Nanobody mutations against a DNA-binding protein from Actinomycetes

Target sequence: MTEDRAAVPPSDLTPRIGKVATRELAHHGYTRYEDLTRATAKELLAIHGVGPTSIRILGEELAERGSGFREG

Starting nanobody, numbered sequentially along its chain: QVQLQESGGGLVQAGGSLRLSCAASEHNSRIKVVGWFRQAPGKEREFVAAIKRKDGITYYADSVKGRFTISRDNAKRTQYLQMSSLKPEDTAVYYCAAAFFVFDPDNEEFYSYWGQGTQVTVSS

Structure prediction before any mutation:
């Protein structure tokens, strides 16, 4: 058990990405889908605990909301 | 939801040509990449080709460079894989796929929509 779990802000991101990806994204300031539109897929994949499946799922969720990762 | 449907597969002699088509059931402006993958019996699925929607930049597996060409027809929501100089080792089920972002277009894990596949058989 670590302080990181106790200090992590609530996240609006889909639980389909799992607890690790959710926590690591929150630590980097990504807790809302709006936040994801300011990052490229490459930048998010560089976060420890965030892998291809998580990014695919988030890309799908963004597309459903009419948006997407930052292009770059 | 977007559904992808491949067509154009069949039996062809070595050295021959086929054109595969991939039609989307509806327009989705968030799709950024369309790709083709293939799976031969007893082998893992492998990347064939991809095309970026925005700028038309294409990507090919080394095994098909110079023989296959991927293209798009935006008006028809259709992508094509023109296959030439076919070899028996090109025998496989060919799948089209689509992704919502561009990153490593040869990695199938990033593709969200998949067709059901079309068989290509190249006889010697």
């Amino acid at each position: 058990m670590t302080e990181d779990r106790a200090a992590v802000p609530p996240s609006d991101l889909t639980p389909r990405i799992g607890k690790v990806a959710t926590r690591e994204l929150a630590h980097h300031g990504y807790t809302r889908y709006e936040d994801l539109t300011r990052a490229t897929a490459k930048e998010l994949l560089a976060i420890h605990g965030v892998g291809p499946t998580s990014i695919r799922i988030l890309g799908e969720e963004l597309a459903e909301r009419g948006s997407g990762f930052r292009e770059g | 939801q977007v559904q992808l449907q491949e067509s154009g597969g069949g039996l062809v002699q070595a050295g021959g040509s086929l054109r595969l088509s991939c039609a989307a059931s509806e327009h989705n402006s968030r799709i950024k990449v369309v790709g083709w993958f293939r799976q031969a019996p007893g082998k893992e699925r492998e990347f064939v080709a991809a095309i970026k929607r925005k700028d038309g930049i294409t990507y090919y597996a080394d095994s098909v460079k110079g023989r296959f060409t991927i293209s798009r027809d935006n008006a028809k929501r259709t992508q094509y894989l023109q296959m030439s100089s076919l070899k028996p080792e090109d025998t496989a089920v060919y799948y089209c796929a689509a992704a919502f972002f561009v990153f490593d277009p040869d990695n199938e894990e990033f593709y969200s929509y998949w067709g059901q596949g079309t068989q290509v058989t190249v006889s010697s």

All structures and binding outcomes described here are computed, not measured.

Trial 1. The mutations are R30H, F110V and S112R, and predicted binding is greatly weakened relative to the starting design. In that design, R30 of CDR1 lies against target A63 and G66 and hydrogen-bonds to the G66 backbone. In CDR3, F110 covers target L45 and P52, while S112 hydrogen-bonds to target E60. The variant has no reliable docked position, so its contacts cannot be read. A valine may cover too little surface, or an arginine may crowd the serine's place, but neither is tested alone.

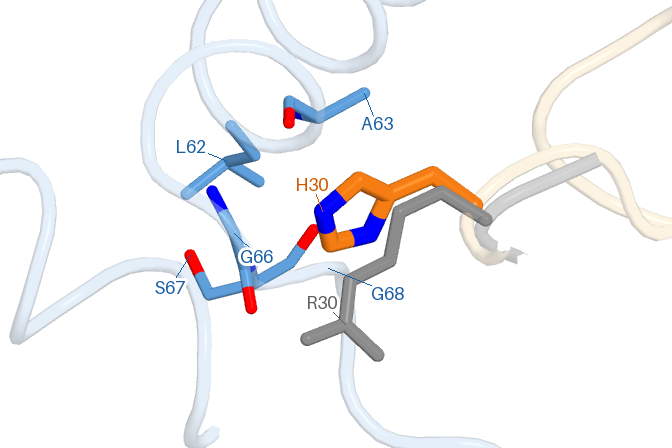
R30H is overlaid on the earlier design's pose near target A63, G66 and S67, with the old side chain gray, the new one orange and target residues blue. Each close-up shows one of several predicted models, with close polar atoms joined by dashes; a bond that most other predictions lack is treated as absent in the text.

Trial 2. The mutation is F103Y, and predicted binding improves. This CDR3 ring rests against the target's helical residues K42 and L45 both before and after the change, so the contacts do not explain the gain. Tyrosine plausibly suits a spot where a leucine adjoins a lysine, offering a nonpolar face together with a hydroxyl comfortable near water and charge. The variant becomes the current lead.

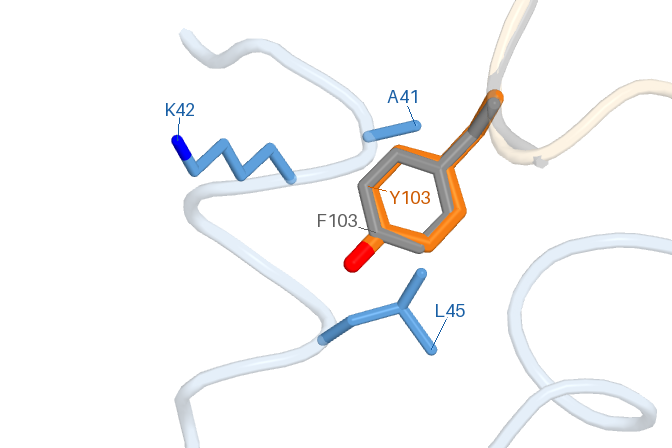
F103Y is shown with target A41, K42 and L45.

Trial 3. When R30L, F100Y and Y103F are applied, binding is expected to weaken. The binder's L30 still touches target A63 and G66, but lacks arginine's hydrogen bond to the G66 backbone. In CDR3, Y100 lies over target G59, E60 and A63 as phenylalanine does, and F103 keeps target K42 and L45. Because Y103F undoes the previous gain, it probably accounts for some of the decline, leaving the other two mutations hard to judge. The current lead stays.

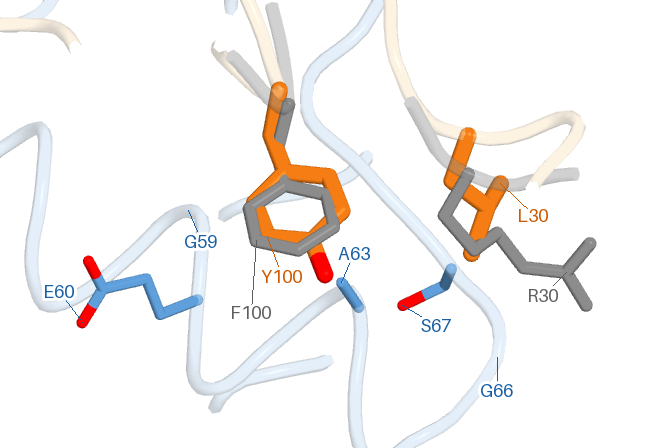
F100Y and R30L are shown with target G59, E60, A63, G66 and S67.

Trial 4. Applied to the current lead, Y111L strongly disfavors binding in the model. Y111 of CDR3 only grazes target R56, yet the leucine variant cannot be placed on the target with confidence. So slight a contact does not explain so large a loss. One inference is that the tyrosine supports the shape of CDR3, holding its neighbors where they can meet the target. Y111 is retained.

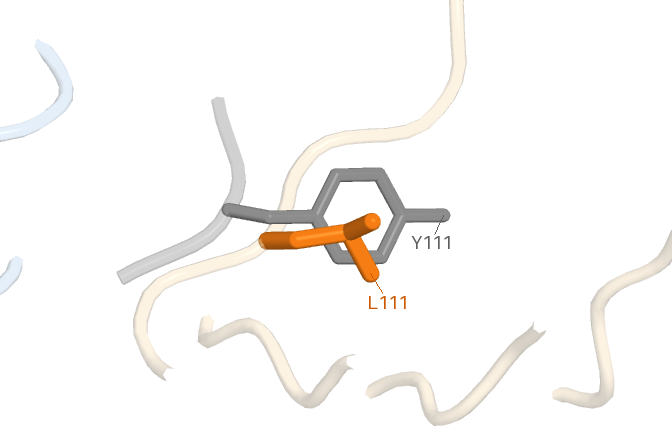
Y111L is overlaid on the earlier design's pose, with no target residue near enough to be drawn.

Trial 5. The variant with F100Y, Y103F and E109D is predicted to be far less able to bind the target. In CDR3, Y100 keeps the contacts of F100, but F103 touches only target L45, losing K42. D109 preserves the backbone hydrogen bond to target R56 but, one carbon shorter than glutamate, no longer rests on target P52. Elsewhere, the binder's F101 trades target R56 and F69 for K42, and its R30 shifts its packing from target G66 to S67, gaining a hydrogen bond to that backbone. The steeper fall than in trial 3 casts suspicion on E109D, although the two variants also differ at position 30. None of these mutations is kept.

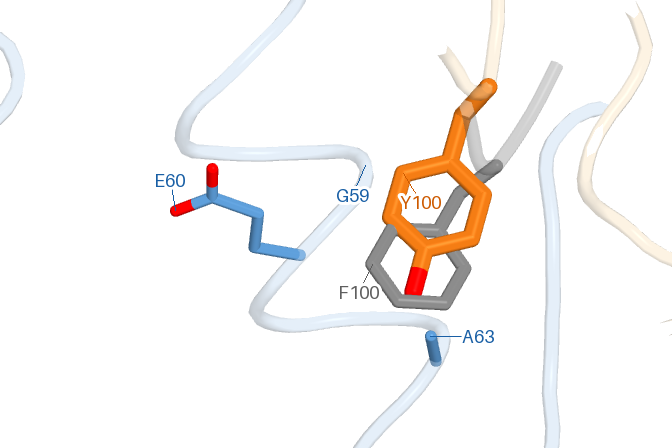
F100Y is shown with target G59, E60 and A63.

Trial 6. Under F100I, the computed affinity drops sharply. The binder's F100 spans G59, E60 and A63 on a target helix, whereas isoleucine reaches only G59 and E60. The hydrogen bond from binder R30 to target G66 also disappears. Glycine and alanine leave a shallow patch on a helix, and a flat ring probably covers it better than a shorter, branched side chain. The current lead is unchanged.

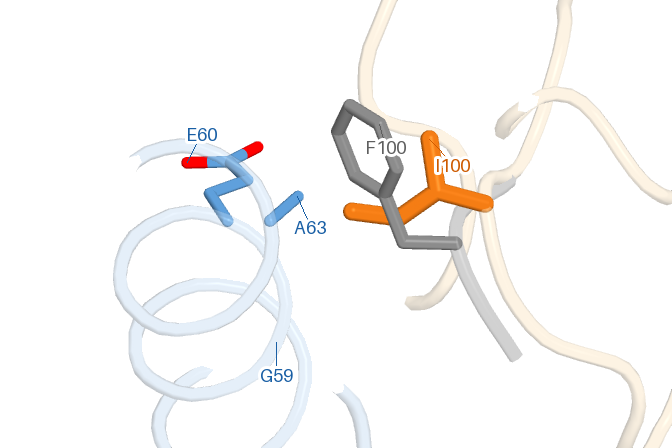
F100I is shown with target G59, E60 and A63.

Trial 7. The mutations are R30S, F100H and D104G, and predicted binding is improved relative to the current lead. The binder's H100 retains target G59, E60 and A63, consistent with a preference for a flat ring, and its polarity may suit the glutamate. S30 touches only target A63, giving up both the packing and the hydrogen bond at G66, so that bond appears dispensable. CDR3 position 104 has no persistent target contact as aspartate or glycine, though glycine could let the loop bend more easily. The gain belongs to the set, and all three are carried forward.

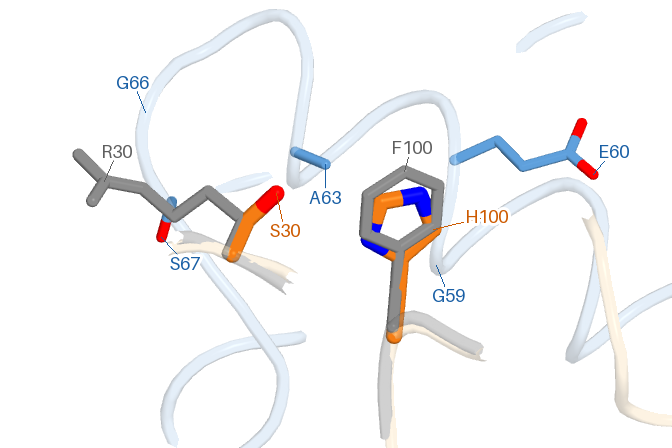
F100H and R30S are shown with target G59, E60, A63, G66 and S67.

Trial 8. The mutations are Y103E, E109M and S112R, and modelled binding worsens severely. In the current lead, these CDR3 positions supply the ring against target K42 and L45, the contacts with target P52 and R56, and the hydrogen bond to target E60. No dependable pose emerges for the variant. Glutamate at 103 and arginine at 112 might seem to complement the target's lysine and glutamate, but charge matching may be a poor substitute for side chains that fit. The set is discarded.

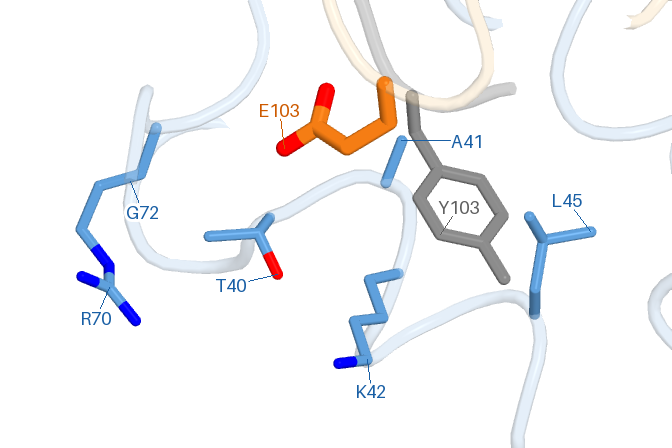
Y103E is shown with target residues including A41, K42 and L45.

Trial 9. When S29P, R53K and A99M are applied, binding is predicted to strengthen. These positions lie in CDR1, CDR2 and CDR3 respectively, and none touches the target consistently before or after mutation, so direct contacts offer no explanation. Proline could stiffen CDR1, and methionine could fill space at the base of CDR3, while lysine keeps arginine's positive charge. These are conjectures, and the contributions cannot be separated. All three join the current lead.

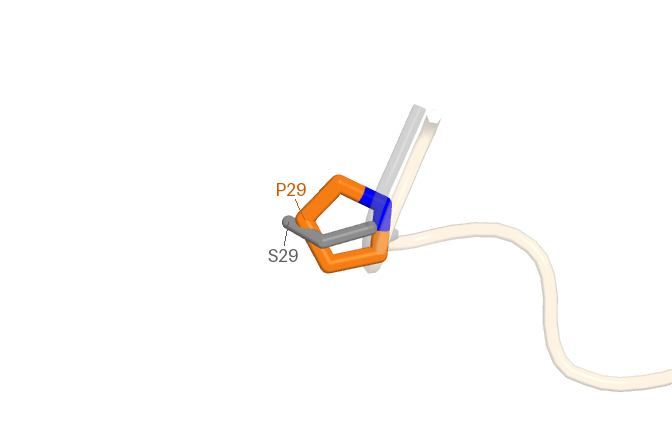
S29P is shown, with no target residue close enough to appear.

Trial 10. Applied to the current lead, F101Y, E109A and Y111K heavily disfavor predicted binding. The binder's F101 sits among target A41, I55, R56 and F69, a largely nonpolar site where an added hydroxyl may find no partner. Alanine at 109 removes most of the side chain that meets target P52, and lysine at 111 replaces the tyrosine already found sensitive in trial 4. With no credible pose for the variant, the loss cannot be pinned on one mutation. None is adopted.

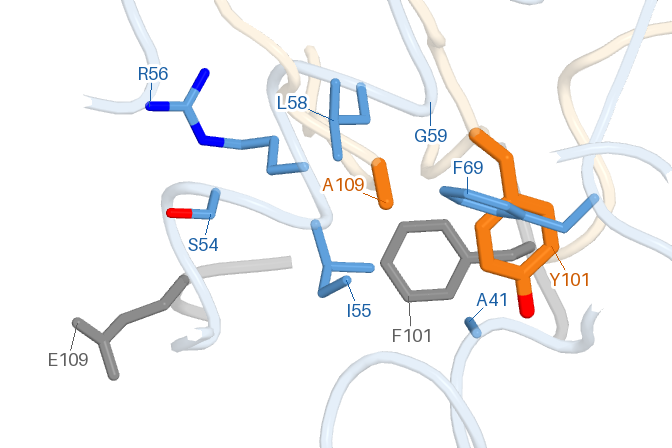
F101Y and E109A are overlaid on the earlier design's pose, with target residues including A41, I55, R56 and F69.

Trial 11. The variant with F101L, Y103G and S112D is expected to be much less able to bind the target. It strips two rings from CDR3, one lodged by target I55 and F69 and the other against target K42 and L45. It also puts a negative charge where serine hydrogen-bonds to target E60. The model finds no trustworthy binding arrangement. Lost nonpolar packing and repulsion between acids are both plausible causes, and the current lead stands.

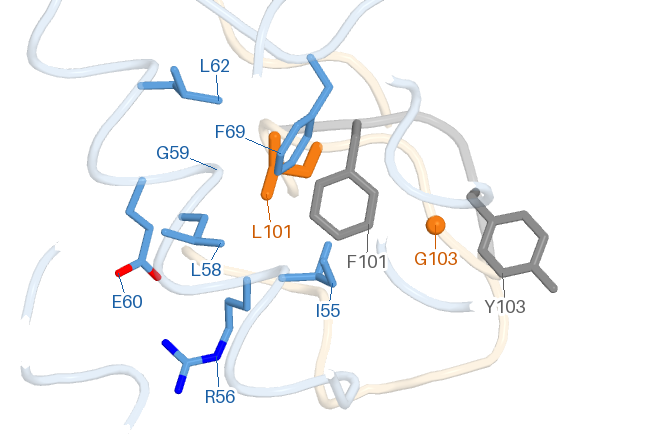
F101L and Y103G are overlaid on the earlier design's pose, with target residues including I55, R56, E60 and F69.

Trial 12. Under S30R, K54R and F110Y, the predicted affinity barely moves. The binder's R30 adds target G66 and S67 to its A63 contact and restores the hydrogen bond to the G66 backbone. In CDR2, R54 forms the same salt bridge as K54 with E71, on a target loop. The binder's Y110 covers target L45 and P52 as phenylalanine does. Charge and aromatic packing are thus conserved, and the extra contacts bring no net benefit, though opposing effects could cancel. The mutations are not retained.

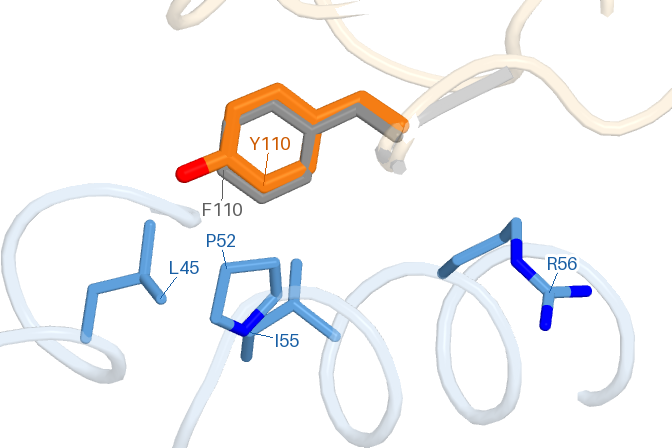
F110Y is shown with target L45, P52, I55 and R56.

Trial 13. The mutations are Y103E, E109V and Y111N, and predicted binding is greatly weakened relative to the current lead. The binder loses its ring against target K42 and L45, its long side chain by target P52, and the tyrosine that brushes target R56. The variant's placement is too uncertain to reveal new contacts. Disturbed packing and an altered CDR3 shape may both contribute, and the replacement of Y111 could be enough by itself. The set is dropped.

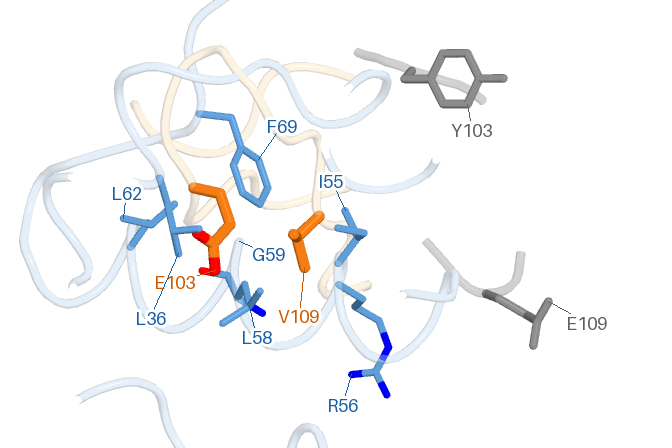
E109V and Y103E are overlaid on the earlier design's pose, with target residues including I55, R56 and F69.

Trial 14. The mutation is K54N, and modelled binding holds about level. The binder's K54 forms a salt bridge with target E71, whereas the shorter, neutral asparagine scarcely reaches it. This ion pair therefore seems to contribute little, perhaps because water competes well for charges on a loop near the end of the target chain. The current lead keeps K54.

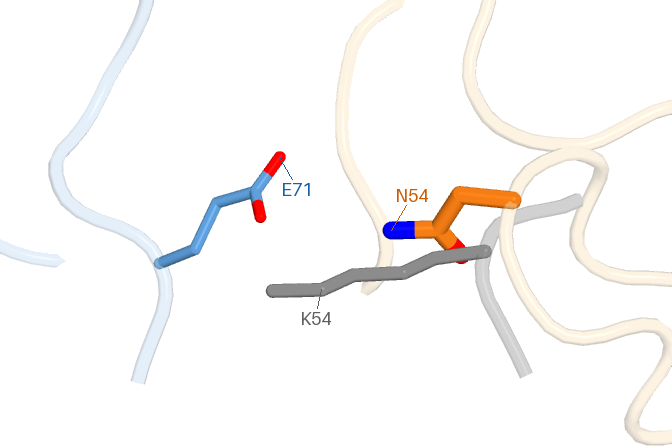
K54N is shown with target E71.

Trial 15. When N107D, F110R and S112Q are applied, binding is expected to weaken drastically. In the current lead's CDR3, N107 lightly touches target P52, F110 lies on target L45 and P52, and S112 bonds to target E60. The variant settles into no convincing pose. Arginine is probably a poor cover for leucine and proline, and glutamine may be too long for the serine's place, but their effects are not isolated. The current lead remains.

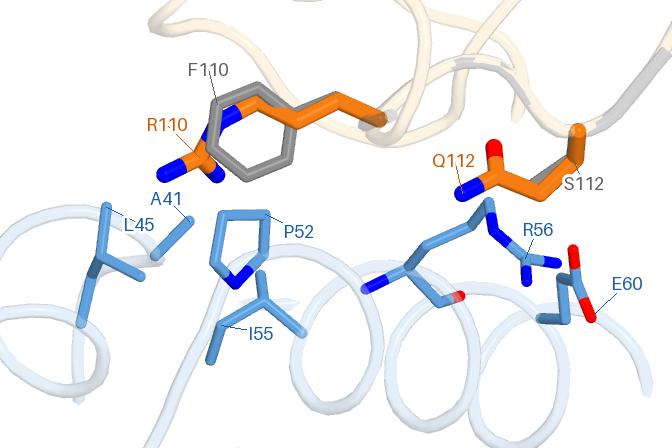
F110R and S112Q are overlaid on the earlier design's pose, with target residues including L45, P52, R56 and E60.

Trial 16. Applied to the current lead, S30N is roughly neutral for predicted binding. Serine and asparagine at this CDR1 position both touch target A63 alone. Together with the arginine variant in trial 12, this suggests a tolerant position at the rim of the interface. S30 stays.

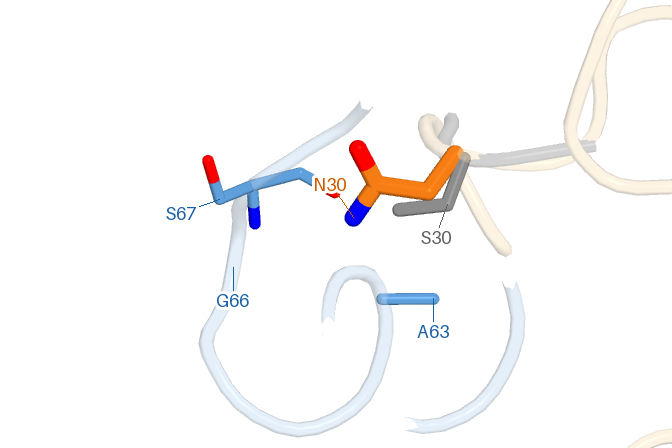
S30N is shown with target A63, G66 and S67.

The best design overall is the lead from trial 9, carrying S29P, R30S, R53K, A99M, F100H, F103Y and D104G. It is predicted to bind far better than the starting nanobody, with a confidently modelled interface.

Its sequence: QVQLQESGGGLVQAGGSLRLSCAASEHNPSIKVVGWFRQAPGKEREFVAAIKKKDGITYYADSVKGRFTISRDNAKRTQYLQMSSLKPEDTAVYYCAAMHFVYGPDNEEFYSYWGQGTQVTVSS

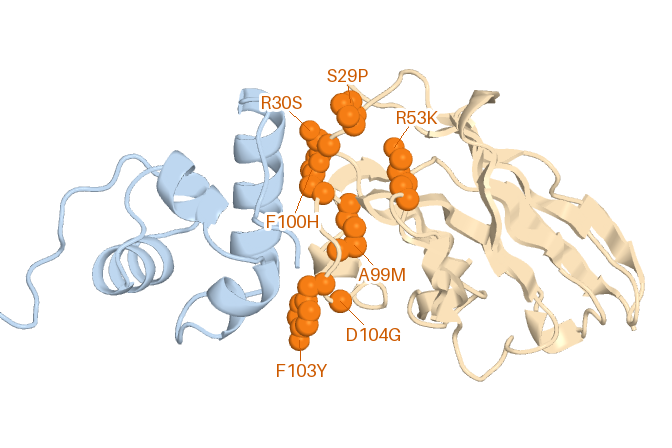
The whole final complex shows the target in pale blue, the binder in pale orange and the side chains that differ from the start as orange spheres.

The predictions favor a binder that lays CDR3 rings across the target's helices. Position 100 suits a flat ring over target G59, E60 and A63, with histidine in the best design. Position 103 prefers tyrosine to phenylalanine against target K42 and L45. F101 occupies the site formed by target A41, I55, R56 and F69, and an aromatic residue at 110 covers target L45 and P52. E109, meeting target P52 and R56, and the small S112, bonding to target E60, are best retained, although they, like F101 and F110, are only ever changed in combination. Y111 appears important despite its slight contact.

At the rim, binder K32 and K54 pair with target E71, but position 54 also accepts asparagine, and position 30 accepts serine or asparagine. Extra polar contacts at these two positions bring no evident gain. The predictions argue chiefly against replacing the CDR3 rings with aliphatic or charged side chains, and against combinations that shorten E109 or put a large or charged residue at 112.